A Minibinder for a HicB-like Antitoxin, One Swap at a Time

Our target was a HicB-like antitoxin of toxin-antitoxin system domain-containing protein, from bacteria.

Target sequence: MPTIDYRYTAIFEPLEGGGYQVIVPALPEIVTAGRSLEEAREMARDAIRCALEGMAKEKVPFPKDIPKKPRTEKLRVSLKAA

Starting minibinder sequence: MSVKERFRLAGTFLLTIQAIVDTLRALGLYDEAYEVLDGAEEIVDRIERNLPEWPHVVRFMNNFLRFLREQVRDDADNQ

Predicted complex (target, then binder):
């Protein structure tokens, strides 16, 4: 059986106490997480697979990935002293 | 009901359980957190039995509930 690879951007948000919660912008309905980065990767892969298999069974087209990676940056915010 | 809507409802359910469990963890109420997770798992079992078109969603939900249970266990072990 041939396999087809699909690629989706995943964002790993660190959790207090360790591990990551994972956001997949093209599949925002997915909620997934792991206690380590590697577990979070595998949990995200499985959740994406679950969603895509469900879509394939119902002949729903797969979403396209986002065109650009999300940007992260630190913002400096100044407040007037009380 | 579309497959995307089924995942959206499952995600809403899981986030609700997470919020309850996170609150109980912050309060140190680990037995209560386990009770919530036990109830959530029973609900997912009933979804699987009563909504046979949801098997991919059920696997997704059970995997997340396992993660939550592991978080509670880690917190309890650190007490």
């Amino acid at each position: 059986m041939p396999t087809i690879d699909y690629r989706y951007t995943a964002i790993f948000e660190p959790l207090e106490g360790g591990g990551y919660q994972v956001i997949v912008p093209a599949l925002p309905e997915i909620v997934t997480a792991g206690r380590s980065l590697e577990e979070a990767r595998e949990m995200a892969r499985d959740a994406i697979r679950c969603a895509l298999e469900g879509m394939a069974k119902e002949k729903v087209p797969f979403p396209k990935d986002i065109p650009k990676k999300p940007r992260t940056e630190k913002l400096r915010v100044s407040l007037k002293a009380a | 009901m579309s497959v995307k809507e089924r995942f959206r409802l499952a995600g809403t359910f899981l986030l609700t359980i997470q919020a309850i469990v996170d609150t109980l963890r912050a309060l140190g109420l680990y037995d209560e957190a386990y009770e919530v997770l036990d109830g959530a798992e029973e609900i997912v079992d009933r979804i699987e039995r009563n909504l046979p078109e949801w098997p991919h969603v059920v696997r997704f939900m059970n995997n997340f509930l396992r993660f939550l249970r592991e978080q509670v266990r880690d917190d309890a072990d650190n007490q």

Every structure and every binding outcome in this talk was computed, not measured, so take each effect as a prediction.

The first mutant carried two swaps, F7K/F64Y. Swap them in, and the binder was predicted to end up weaker, so the starting design remained the best design so far. In that design, F7 on helix 1 nestled against the target's E29, C50 and A51, while F64 on helix 3 covered V31 and T32. Neither new side chain could be placed with confidence. A likely problem is that K7 brought a charge to a spot where a greasy ring had met C50 and A51, but with two swaps made together, we can't divide the blame.

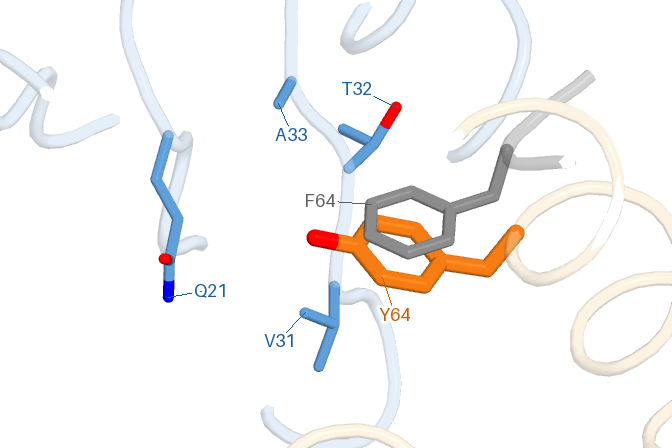
Close-up of F64Y, with the target's Q21, V31, T32 and A33 drawn; the old side chain is gray, the new one orange and the target's residues blue. In every panel, a dashed line is a polar contact in that particular model; a bond that most other predictions lack is treated as absent in the text.

Next came a single swap on helix 1, Q18E. It made the binder bind the target no differently, by prediction, and the best design so far stayed put. Q18 had hydrogen-bonded to the target's Q21, and E18 held no steady contact at all. The model also lost a salt bridge from the binder's R59 to the target's D46. My inference is that the Q18 hydrogen bond contributed little by itself, and that a polar, charged side chain was still comfortable at this position.

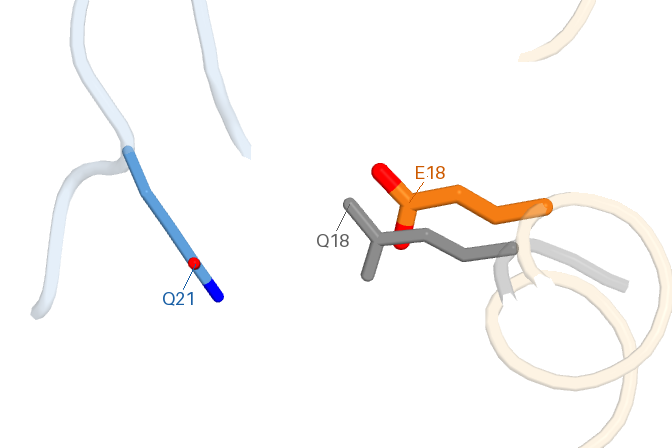
Close-up of Q18E, with the target's Q21 drawn.

Then a pair, A19S/V57A, one swap on helix 1 and one on helix 3. What it did to predicted binding was strengthen it, and this mutant became the best design so far. Neither position had a steady target contact before or after. Elsewhere, the binder's H56 shifted from the target's C50 toward K57, and two polar contacts, from V3 to E58 and from R59 to D46, disappeared. So the contacts don't account for the gain. One possibility is that alanine, which suits a helix better than valine does, steadied helix 3, though the swaps were never separated.

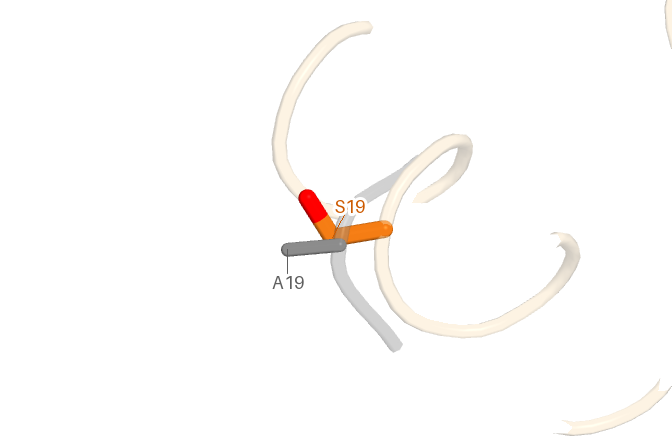
Close-up of A19S, where no target residue is close enough to be drawn.

On that new background came R6Q/F67N. As a result, predicted affinity toward the target was lost, and the pair was dropped. R6, on helix 1, had formed a salt bridge with the target's E58. F67, on helix 3, had lain across A33, G34, R35 and M43. The model could not settle either replacement. Glutamine has no charge to offer E58, and asparagine is smaller and more polar than phenylalanine, so either loss could plausibly have hurt. The pair doesn't tell us which mattered more.

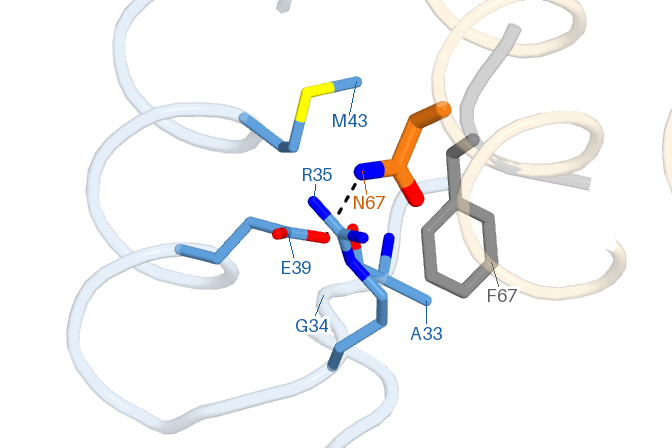
Close-up of F67N, with the target's A33, G34, R35, E39 and M43 drawn.

R6 changed again in the next mutant, this time with a neighbor on helix 1: R6S/G11F. When introduced into this binder, the pair was predicted to impair binding badly, and the best design so far was kept. Serine, like glutamine, can't replace the charge that R6 offered the target's E58. G11 had only grazed E29 and V31, and phenylalanine is vastly bigger than glycine. Crowding is a fair guess, but neither new side chain was placed confidently, and the two swaps remain tangled.

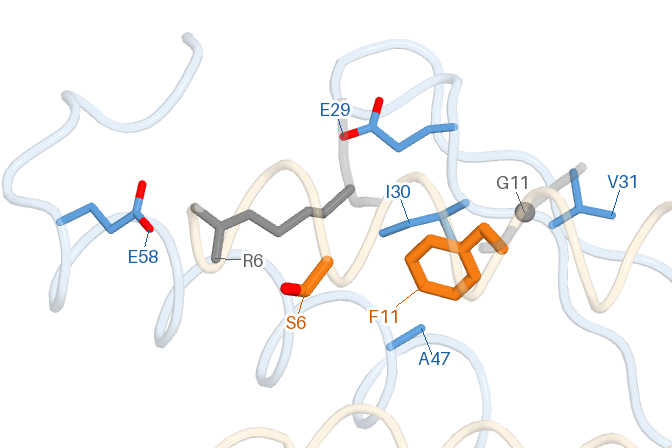
Close-up of G11F and R6S, with the target's E29, I30, V31, A47 and E58 drawn.

Now a single swap in the middle of helix 3, F60M. Within the binding region, it was predicted to favor binding strongly, and it was carried forward as the best design so far. F60 had touched the target's I30, V31, A47 and C50; M60 kept only I30 and V31. Around it, the binder's H56 regained C50, R59 traded a salt bridge with E53 for one with D46, and F64 reached Q21. Fewer direct contacts, yet a better prediction: perhaps the slimmer, flexible methionine stayed greasy enough for I30 and V31 while letting its neighbors settle.

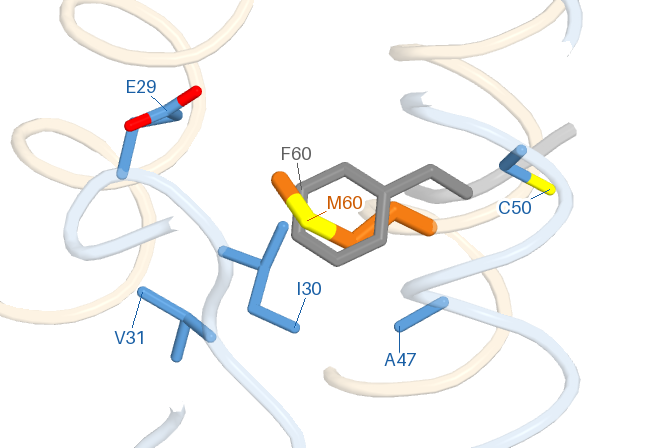
Close-up of F60M, with the target's E29, I30, V31, A47 and C50 drawn.

Back on helix 1, the next mutant was R8Q. Swap it in, and the binder was predicted to bind just like the best design so far, which therefore stayed as it was. R8 had made only glancing contact with the target's E29, and Q8 sat more firmly against the same residue. Yet the closer contact brought no predicted gain. Glutamine gives up arginine's positive charge beside an acidic residue, so a better fit and a weaker attraction may have cancelled out.

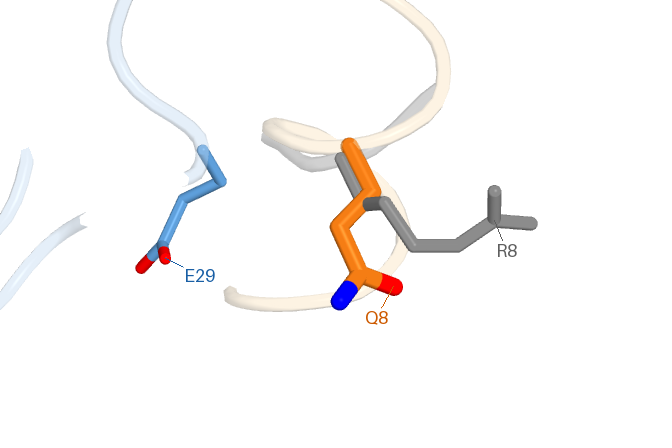
Close-up of R8Q, with the target's E29 drawn.

Position 7 returned, this time alone, as F7V. This swap made the binder bind the target far worse, according to the prediction, and it went no further. F7 had been in contact with the target's E29, C50 and A51. V7 kept E29 but lost the other two, while the binder's V3 picked up a contact with E58 that didn't make up for it. Valine is greasy too, so greasiness alone seems not to be enough here. The simplest reading is that valine is too small to fill the space the ring had filled.

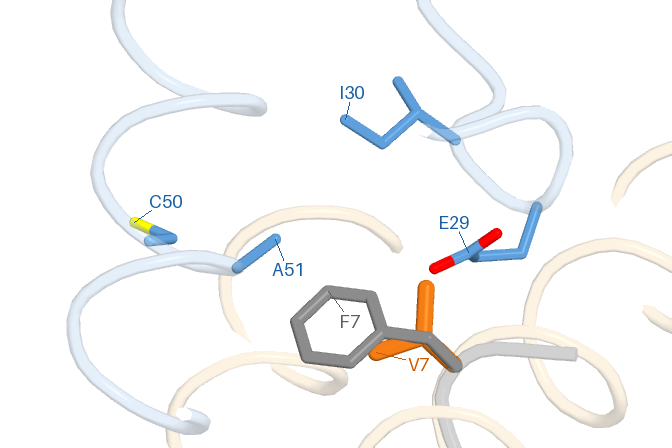
Close-up of F7V, with the target's E29, I30, C50 and A51 drawn.

Then R6 and G11 changed together once more, as R6V/G11L. What the pair did to predicted binding was weaken it severely, so the best design so far held its place. V6 had no steady target contact where R6 had bridged to E58. L11, for its part, made fuller contact with E29 and V31 than glycine had. But the binder's L15 and M60 both lost V31. That would fit a bulky side chain at 11 disturbing its neighbors, though losing the charge at 6 could explain the drop just as well.

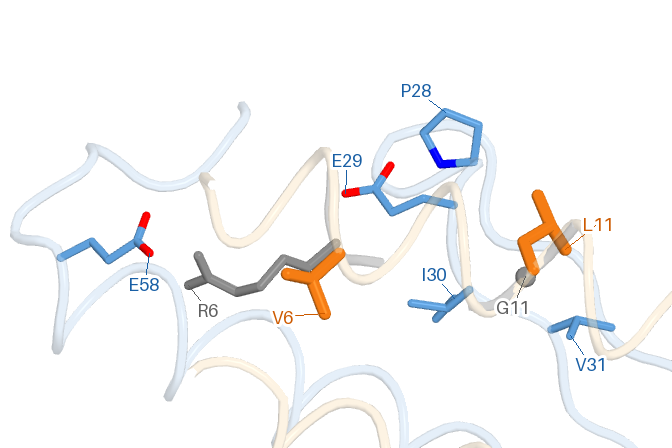
Close-up of G11L and R6V, with the target's P28, E29, I30, V31 and E58 drawn.

The next mutant joined the two helices: V3L on helix 1 with H56F on helix 3. As a result, predicted affinity was neither gained nor lost, and the best design so far didn't change. L3 kept V3's contacts with the target's G54 and M55 and added E58. F56 kept C50, E53 and G54 and added K57. Both new side chains were larger and greasy, and both touched more of the target, but the extra contact seems to have bought nothing.

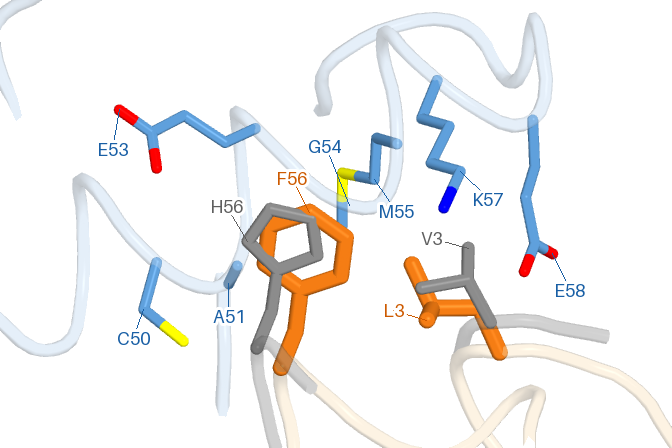
Close-up of H56F and V3L, with the target's C50, A51, E53, G54, M55, K57 and E58 drawn.

Position 56 came up again by itself, as H56Q. When introduced into this binder, it was predicted to have no real effect on binding, and the best design so far stood. Q56 met the same three target residues that H56 had: C50, E53 and G54. The aromatic ring was gone, but the contacts were not. That suggests an aromatic side chain isn't essential here.

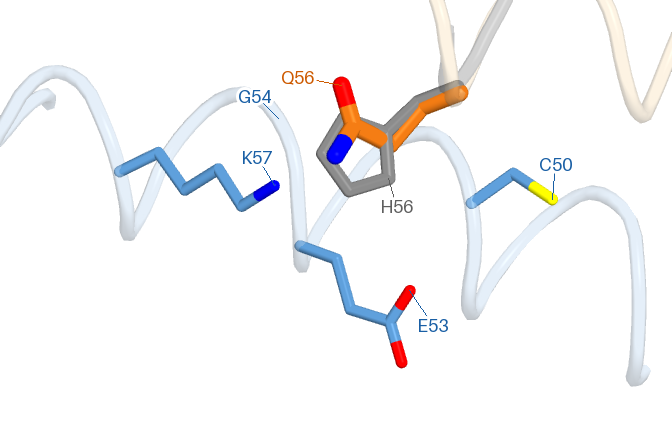
Close-up of H56Q, with the target's C50, E53, G54 and K57 drawn.

After that came K4T/F64I, one swap on each helix. Within the binding region, the pair was predicted to disfavor binding strongly, and it was set aside. K4 had rested against the target's E29, while the shorter T4 only skimmed E29 and M55. F64 had covered Q21, V31, T32 and A33, and I64 kept just V31 and T32. Isoleucine is greasy but lacks the broad, flat ring, so lost coverage probably contributed. How much belongs to K4T, we can't say.

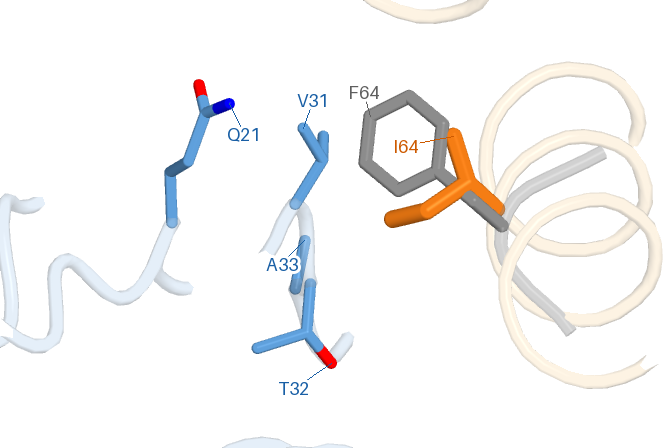
Close-up of F64I, with the target's Q21, V31, T32 and A33 drawn.

Further along helix 3, the next swap was D74A. Swap it in, and the binder was predicted to come out level with the best design so far, which was retained. D74 had formed a salt bridge with the target's R35, and A74 touched nothing steadily. A lost salt bridge with no predicted cost sounds odd, but the binder's E70 also pairs with R35, so D74 may have been a spare.

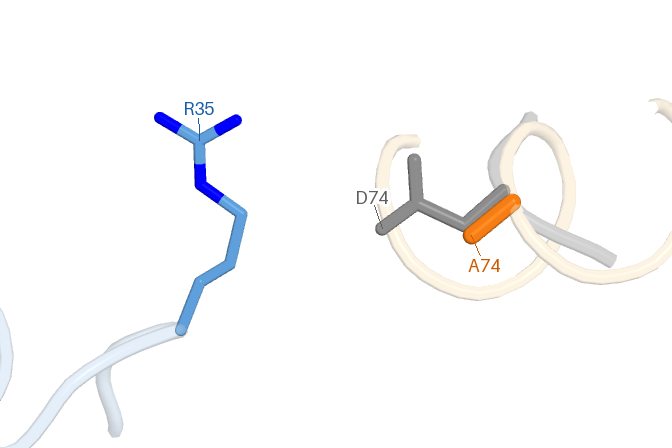
Close-up of D74A, with the target's R35 drawn.

Remember Q18, which had already been glutamate? Now it became isoleucine, Q18I. This swap made the binder bind the target much worse, by prediction, and it was not kept. The hydrogen bond to the target's Q21 was gone, just as it was with E18, so that loss alone is a poor explanation. I18 merely brushed V31, and nearby the binder's M60 lost V31, F64 lost Q21 and F67 lost L15. Isoleucine, unlike the other two, is greasy, which may be what this spot tolerates badly.

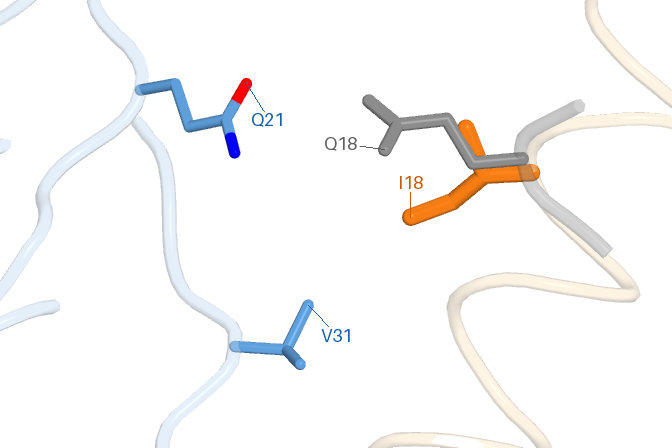
Close-up of Q18I, with the target's Q21 and V31 drawn.

Another pair followed, L29R/P55K, with one swap in a loop and the other on helix 3. What it did to predicted binding was strengthen it, and the mutant became the best design so far. None of the four side chains, old or new, made steady contact with the target, so the contacts don't explain the gain. Both swaps added positive charge, and the target's site has several acidic residues, so a mild long-range attraction is possible, but that is only a guess.

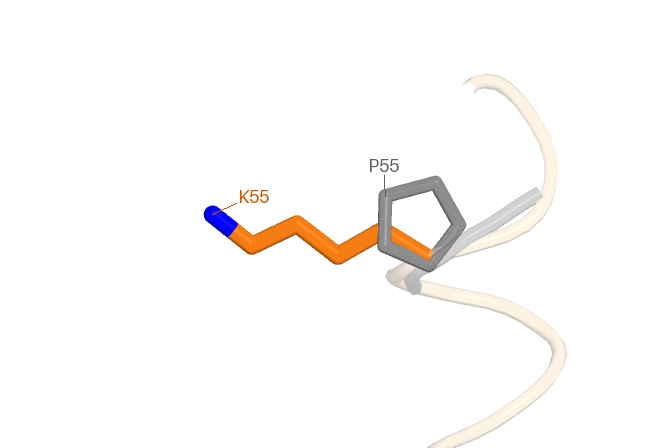
Close-up of P55K, where no target residue is close enough to be drawn.

The last mutant was L14W/H56Y. As a result of this pair, predicted affinity was lost by a wide margin, and the best design so far survived. W14, on helix 1, still met the target's V31, as L14 had. Y56 still met C50, E53 and G54. Yet the binder's R59 moved off D46 to bridge with E53, and F64 lost Q21. Position 56 had taken other side chains calmly, so suspicion leans toward the much bulkier tryptophan, but nothing here isolates it.

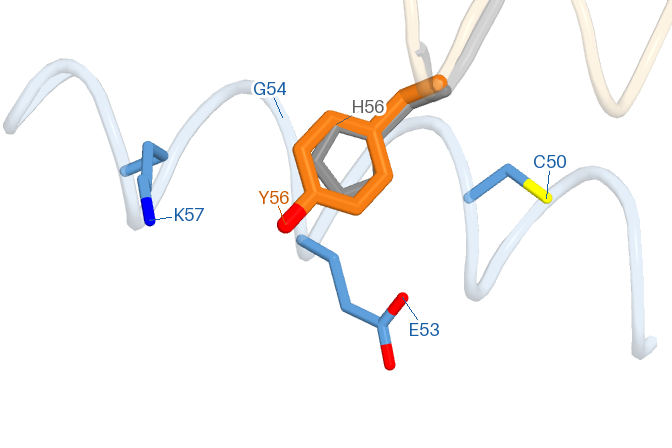
Close-up of H56Y, with the target's C50, E53, G54 and K57 drawn.

So the overall best was the L29R/P55K mutant, which also carried A19S, V57A and F60M, and was predicted to bind far better than the starting design.

Final binder sequence: MSVKERFRLAGTFLLTIQSIVDTLRALGRYDEAYEVLDGAEEIVDRIERNLPEWKHAVRMMNNFLRFLREQVRDDADNQ

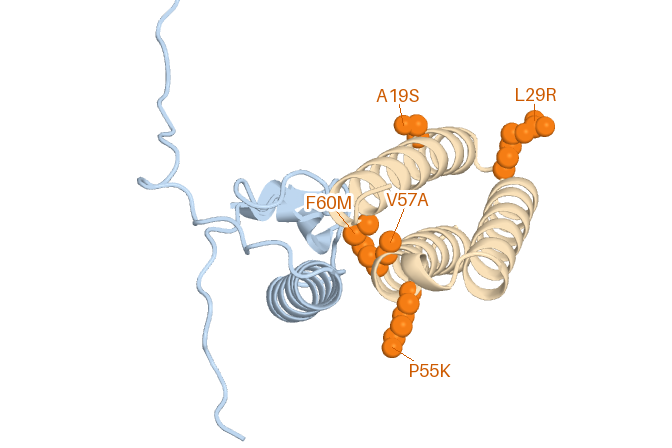
The whole final complex, with the target in pale blue, the binder in pale orange and the side chains that differ from the start as orange spheres.

What does this target want from a binder? The predictions favor two helices that present greasy side chains with charges around them. On helix 1, keep phenylalanine at 7, against C50 and A51: valine alone was costly there, and lysine came with a loss. On helix 3, methionine at 60 beat phenylalanine against I30 and V31. Large aromatics at 64 and 67 look favored for covering V31, T32 and the A33 to R35 stretch, though their replacements were only tested in pairs.

For charge, an arginine at 6 facing E58 looks worth keeping, since all three mutants without it did worse, always with a second swap alongside. E70 opposite R35 and R59 opposite D46 fit the same logic, but neither was tested. At 18, stay polar: glutamate was tolerated and isoleucine was not. Positions 8, 56 and 74 seem forgiving, with glutamine fine at 8 and 56 and alanine fine at 74.

Be wary of bulk at 11, and of tryptophan at 14, while remembering that neither was tested alone. And don't look only at the interface. Two of the three predicted improvements came from pairs of swaps that never steadily touched the target, and the contacts can't tell us why.